# Nanobody replacements against a gammaproteobacterial N-acetyltransferase

The target is an N-acetyltransferase from Gammaproteobacteria.

Target sequence: MDIDKYRVGLAERKHIRVLPDIERAAAARFPDEVLTPEIRTSTVPVEQLEAAHAEGRLWTAVTATGEPVGFAIAMREADTAFLQEIDVHPAHQKRGLGRQLIAHVIDWAHAQQLAWLTLTTFEYVPWNAPFYSRLGFRKLTECELSRELRERLEEERERGLRQRVAMRLEIGLEPPGDATHATCSRARAS

Starting nanobody, numbered sequentially: QVKLQESGGGLVQPGESLTLSCAVSVRLDDDDVLGWYRQAPGKQREMVASIFSDGDAYYLDSVKGRFTVSRDNTKNTVKLQMNSLKPEDTAIYYCNAWIYEDGKIKLYWGQGTQVTVSS

Folding the sequences together gives this model.
Amino acid sequence: MDIDKYRVGLAERKHIRVLPDIERAAAARFPDEVLTPEIRTSTVPVEQLEAAHAEGRLWTAVTATGEPVGFAIAMREADTAFLQEIDVHPAHQKRGLGRQLIAHVIDWAHAQQLAWLTLTTFEYVPWNAPFYSRLGFRKLTECELSRELRERLEEERERGLRQRVAMRLEIGLEPPGDATHATCSRARAS
Amino acid sequence: QVKLQESGGGLVQPGESLTLSCAVSVRLDDDDVLGWYRQAPGKQREMVASIFSDGDAYYLDSVKGRFTVSRDNTKNTVKLQMNSLKPEDTAIYYCNAWIYEDGKIKLYWGQGTQVTVSS
């Protein structure tokens, strides 16, 4: 794979306004059974992209000529990092750009001294949970969900998204003993 | 109209093996993803295995090392070799295809084949 054709790093302000087009292009390939028309046209608001850029938590993949073709946006939730959105334009997929964008998110989370990176995704779509599993993410069980992840999954379900799961990656630090997660055992009462 | 036809299900004892096969009615190409899903009584349908045209494959954690998915683009088939079967593998198994048509991915399912592993 020829990575020299792309540069991945912190987003430039001039690219922010085209990122919704990348998000829509990626969503347009999904079947109607996966994404409703309303969800397919929904994008991260430009104001959120601008805030993330100002805070150094928005990354882009750009071509050799400077055209943005992928992005990732992350946020901090308490003592964990959350991958809010990641998209690569369909014409530029399968070139390792998603992995490189996630690597920048991991570096950012590491610099924040966060031990965990979380996300939500489709469990049943071959390009979603399986992709993250190969990157080292693990699906979380019900008792491992933070309040924030549980609320996100409920909101996604209410919007009509089926079989969403939360996944978590250990960022190579010793996890905190208990603050935002616990080892789930079979001994929990309902 | 894409059609998927499963075969190979049945009743077996724990530790035995089964091979599921699925015939796909259209020519498979490089963007198509094939796989096997299962649904046990009272549970949601779950992805068991998926395979891309280059042979890259995904497996549900509980079946890794026991199940192997393969595809044959010249015969338009996908197979699931299921070894060391356990009672918890009991389910209806569905062949599944994600086929790229006219700029969009379309999702197709077979009718399902029952696999029962007695205790």

All structures and binding effects described here are computed predictions, not measurements.

## W98I/I105W

In the nanobody's CDR3, W98 lies against target P31, V34 and Y124 through W127. I105 contacts target R29, P31 and W127, and forms a backbone-to-backbone hydrogen bond with R29.

In this binder, W98I/I105W sharply reduces predicted binding, so the starting design remains the incumbent. The mutant cannot be placed reliably on the target. Isoleucine probably covers too little of the patch under W98, though crowding at 105 could also contribute.

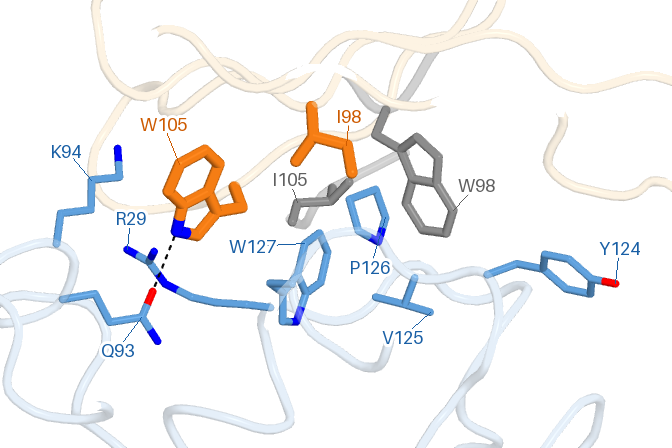
W98I/I105W near target R29, K94 and Y124 through W127, with old side chains gray, new ones orange and target residues blue. Here and below, any dashes link polar atoms that lie close in one sampled model; the text goes by what most predictions agree on, which may be fewer bonds.

## V33F/Y100L

V33 in CDR1 rests on target P126 and W127, while Y100 in CDR3 leans on target R29.

By the model's reckoning, V33F/Y100L is a stronger binder than the incumbent, and both replacements carry forward. Each keeps its partners, but CDR2's contacts change: F52 trades target P126 for P130, Y58 reaches target S133, and D54 gains a salt bridge with target R134. A ring at 33 may fill the hydrophobic surface better than valine, although neither replacement is tested alone here.

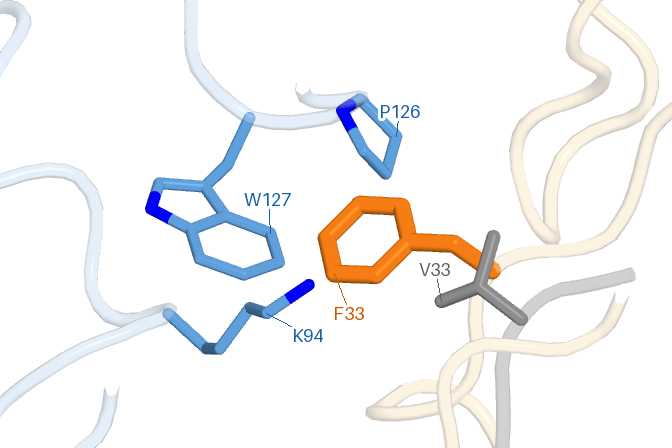
V33F beside target K94, P126 and W127.

## S50A

S50 in CDR2 only grazes target P126.

Bottom line on S50A: poorer predicted binding, and serine stays. Alanine makes no lasting target contact, while binder D31 gains a backbone hydrogen bond to target K94. These small changes do not explain the decline.

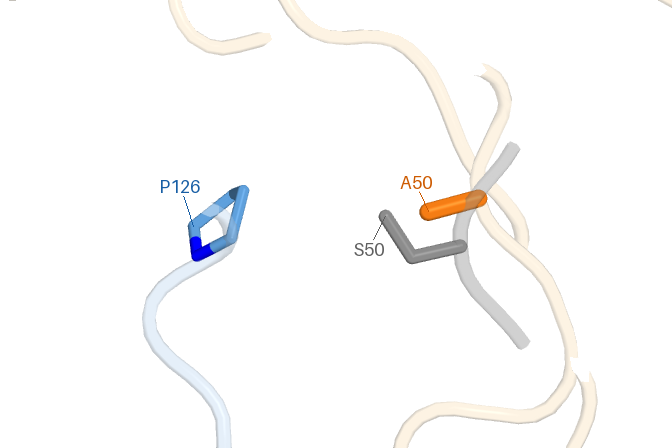
S50A beside target P126.

## D54K/L107V

Consider D54K/L107V. D54 in CDR2 forms a salt bridge with target R134, and L107 in CDR3 lies against target E33.

Relative to the incumbent, predicted affinity is greatly lowered, and the pair is dropped. K54 finds no stable partner, V107 contacts target P31, and binder D31 pairs with target K94. Turning an acid into a base near R134 is the likelier cause, since it can turn attraction into repulsion, but its effect is not isolated.

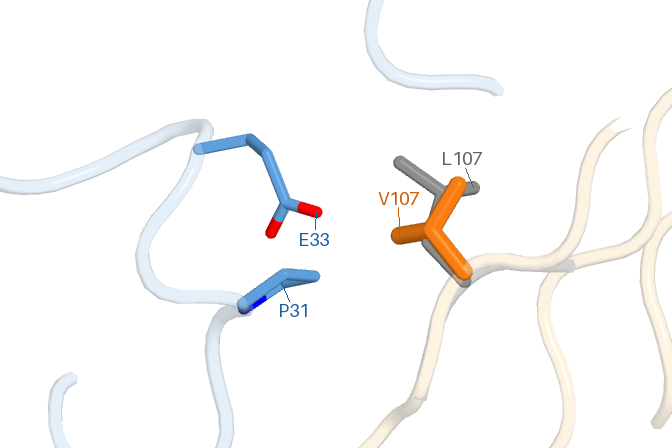
L107V beside target P31 and E33.

## D31Y/F33M

In CDR1, D31 brushes target K94 and F33 sits on target P126 and W127.

In this binder, D31Y/F33M is predicted to reduce binding severely, leaving the incumbent in place. No dependable binding geometry emerges. Flexible methionine may be a poor substitute for a flat ring, and tyrosine adds bulk while removing a negative charge near a lysine. Either could matter.

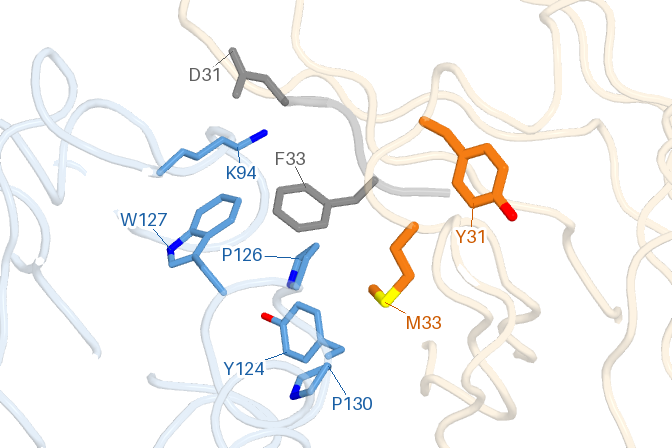
D31Y/F33M with target K94, Y124, P126, W127 and P130.

## I105Y

I105 holds its backbone hydrogen bond with target R29 and nestles against R29, P31 and W127.

By the model's reckoning, I105Y binds more strongly than the incumbent and takes its place. Tyrosine keeps the same hydrogen bond and the same partners, so the gain probably comes from a better fit. An aromatic face is well suited to lying against proline, tryptophan and the long side chain of arginine.

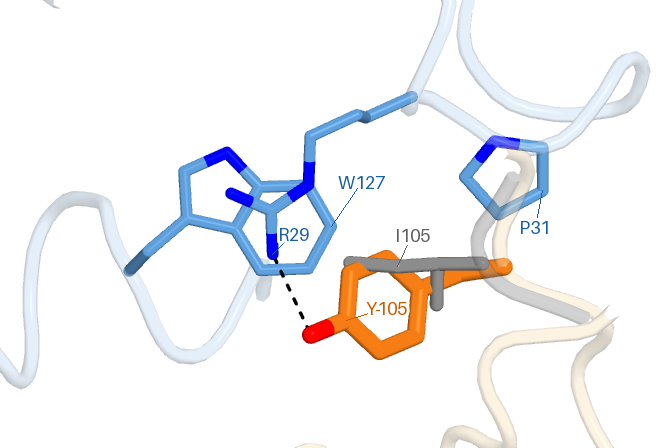
I105Y among target R29, P31 and W127.

## S50A on the Y105 background

S50 still makes only glancing contact with target P126.

Bottom line on S50A in this setting: predicted binding is essentially unaffected, and serine is retained. Alanine again has no persistent partner. The contacts do not show why the earlier penalty disappears, but alanine offers no advantage on either background.

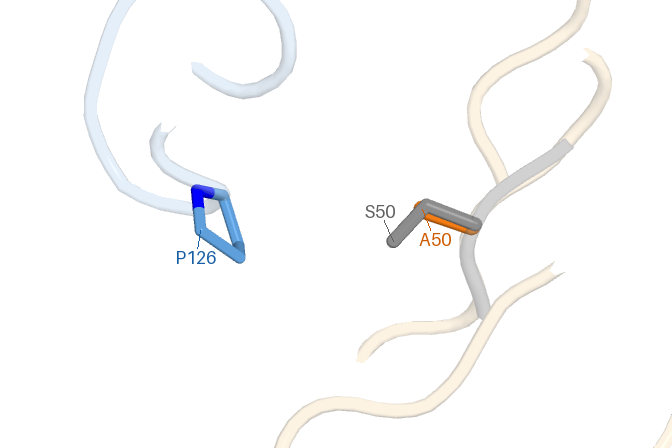
S50A on the Y105 background, next to target P126.

## Y105F

Consider Y105F, which removes the hydroxyl from the ring lying against target R29, P31 and W127.

Relative to the incumbent, computed affinity is neither appreciably raised nor lowered, so tyrosine stays. Phenylalanine preserves those contacts and the backbone hydrogen bond. This suggests that the benefit at 105 comes from the ring, with little need for the hydroxyl.

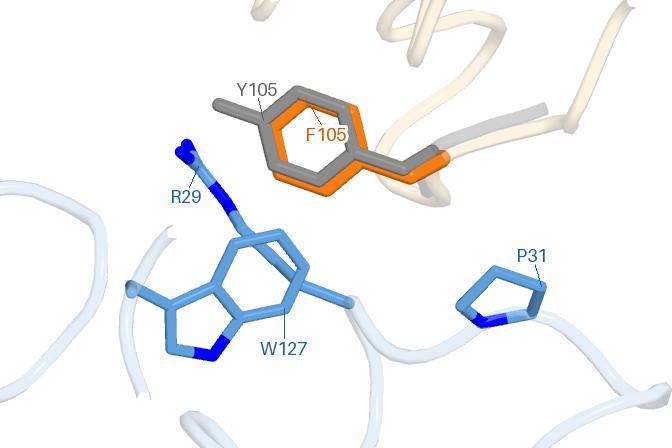
Y105F among target R29, P31 and W127.

## F33V/Y105E

Binder F33 covers target P126 and W127, while Y105 meets W127 along with target R29 and P31.

In this binder, F33V/Y105E greatly weakens modelled binding and is set aside. E105 keeps tyrosine's partners and adds a salt bridge with R29, but V33 reaches only P126, which binder F52 also regains. In the framework, Y37 loses its hydrogen bond to the backbone of target Y124, and M47 loses target P130. The new charge pair apparently cannot make up for removing two rings.

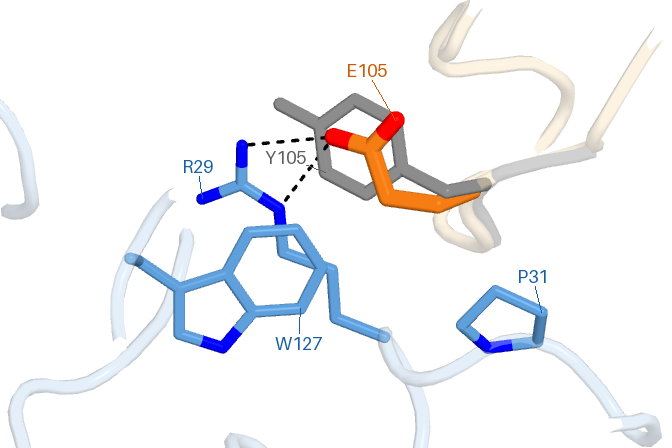
Y105E among target R29, P31 and W127.

## F33L/W98V

Binder F33 and W98 both rest on target P126 and W127, and W98 also spans target P31 and V125.

By the model's reckoning, F33L/W98V is a much weaker binder than the incumbent, which stands. The mutant has no trustworthy docked position. Both new residues are hydrophobic, so this patch seems to need size and shape as well as nonpolar character. The loss cannot be divided between the two.

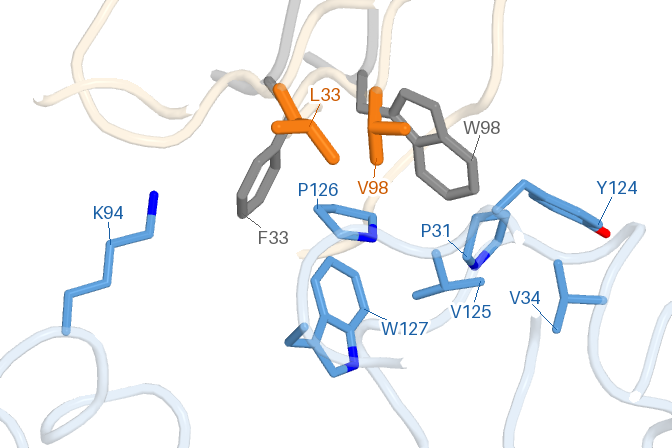
F33L/W98V with target P31, V34, K94 and Y124 through W127.

## L107N

In the incumbent, L107 only skims target E33.

Bottom line on L107N: predicted binding is about the same, and leucine is kept. Asparagine makes the same marginal contact. Tolerance of a polar residue suggests that this position contributes little hydrophobic packing.

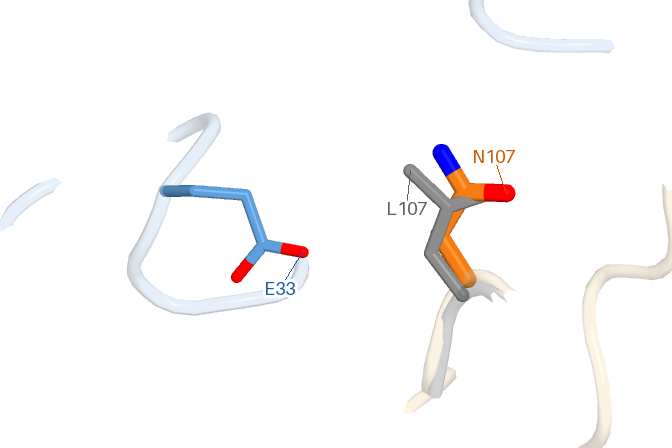
L107N beside target E33.

## F52I/Y105D

Consider F52I/Y105D. F52 in CDR2 lies on target P130 and R134, and Y105 on target R29, P31 and W127.

Relative to the incumbent, expected affinity is steeply lowered, and neither replacement is adopted. I52 falls out of regular contact, and binder D30 loses a backbone hydrogen bond to target K94. D105 keeps tyrosine's partners and forms a salt bridge with R29. As with glutamate, an acid at 105 may be poor compensation for the ring, though lost packing at 52 could share the blame.

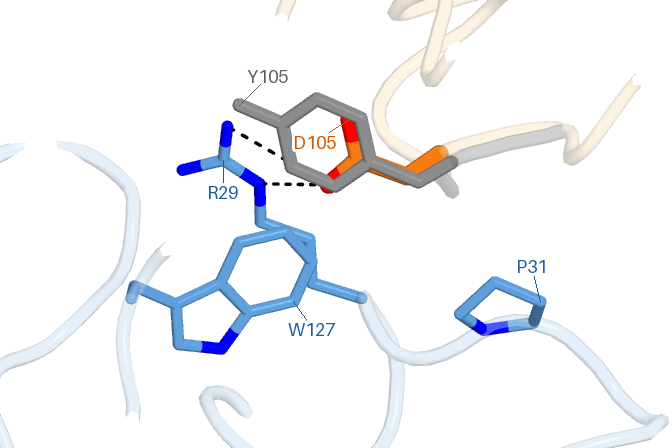
Y105D among target R29, P31 and W127.

## F52E/L107E

Binder F52 contacts target P130 and R134, while L107 sits at the fringe of target E33.

In this binder, F52E/L107E boosts predicted binding, and the mutant becomes the incumbent. E52 forms salt bridges with target K94 and R134, while binder D54 gives up its own with R134. E107 has no consistent target contact. The double charge pairing, which neither phenylalanine nor isoleucine can offer, is the likely source of the gain, though a contribution from E107 is not excluded.

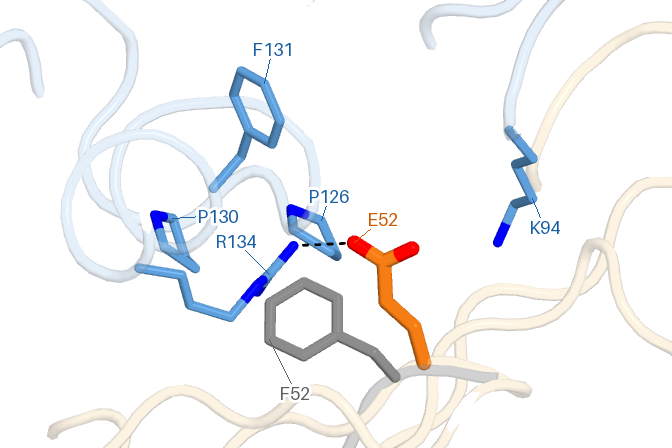
F52E with target K94, P126, P130, F131 and R134.

## D29S/D31E

In CDR1, D29 has no sustained contact with the target, and D31 just reaches target K94.

By the model's reckoning, D29S/D31E is about as good a binder as the incumbent, which is retained. S29 also has no steady partner. E31 forms a salt bridge with target R29, but binder D30 loses its backbone hydrogen bond to K94. The gain and loss may simply cancel.

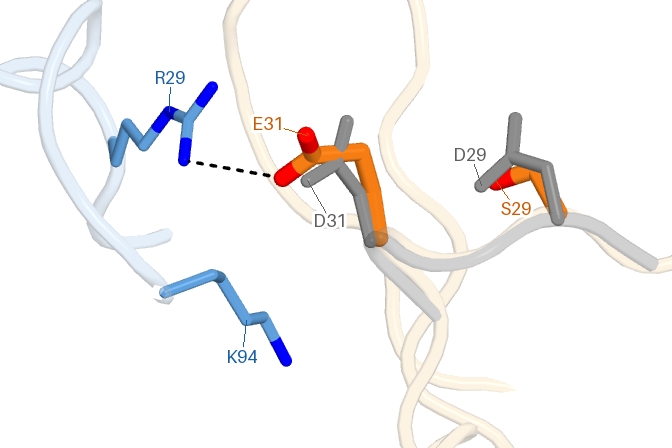
D29S/D31E near target R29 and K94.

## D56K/W98R

D56 in CDR2 lies against target R134 and forms a salt bridge with it. Binder W98 covers target P31, V125, P126 and W127.

Bottom line on D56K/W98R: far poorer predicted binding, so the incumbent holds. The model finds no convincing arrangement for the complex. Lysine would face a like charge, and arginine would bring a charge onto a largely nonpolar patch. Either is a plausible cause.

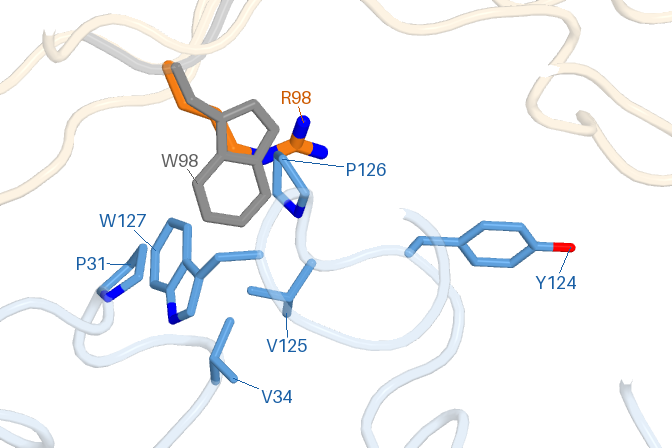
W98R laid onto the incumbent's pose, with target P31, V34 and Y124 through W127.

## The final design

The best design overall carries V33F/F52E/Y100L/I105Y/L107E. It is predicted to bind far better than the starting nanobody, with a confidently modelled interface.

Final sequence: QVKLQESGGGLVQPGESLTLSCAVSVRLDDDDFLGWYRQAPGKQREMVASIESDGDAYYLDSVKGRFTVSRDNTKNTVKLQMNSLKPEDTAIYYCNAWILEDGKYKEYWGQGTQVTVSS

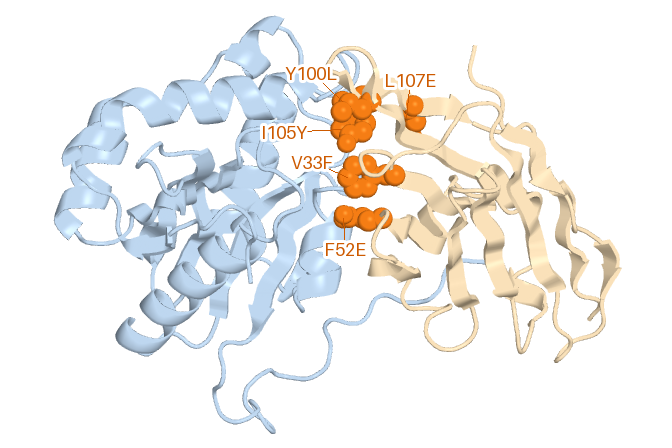
The final complex, with the target pale blue, the binder pale orange and side chains that differ from the start as orange spheres.

## What the target wants from a binder

The predictions favor aromatic side chains over the target's nonpolar patch of P31, V125, P126 and W127. Binder F33, W98 and Y105 cover it, with phenylalanine serving about equally well at 105, where the backbone bonds to target R29. Every mutant that removes the ring at 33 or 98 fares much worse, though each carries a second replacement.

Beside this patch, the predictions favor acids: binder E52 between target K94 and R134, and D56 against R134. Binder Y37, M47 and Y58 extend the interface across target Y124, P130 and S133, while K104 pairs with target D32 despite lying near target R40. These four supporting positions remain untested. Binder 107 appears permissive, and 50 is best left as serine.

On this evidence, avoid positive charges at binder 54 and 56, smaller or charged residues at 98, and giving up the ring at 105 for a salt bridge. Added salt bridges accompany a predicted gain only when the aromatic core stays intact.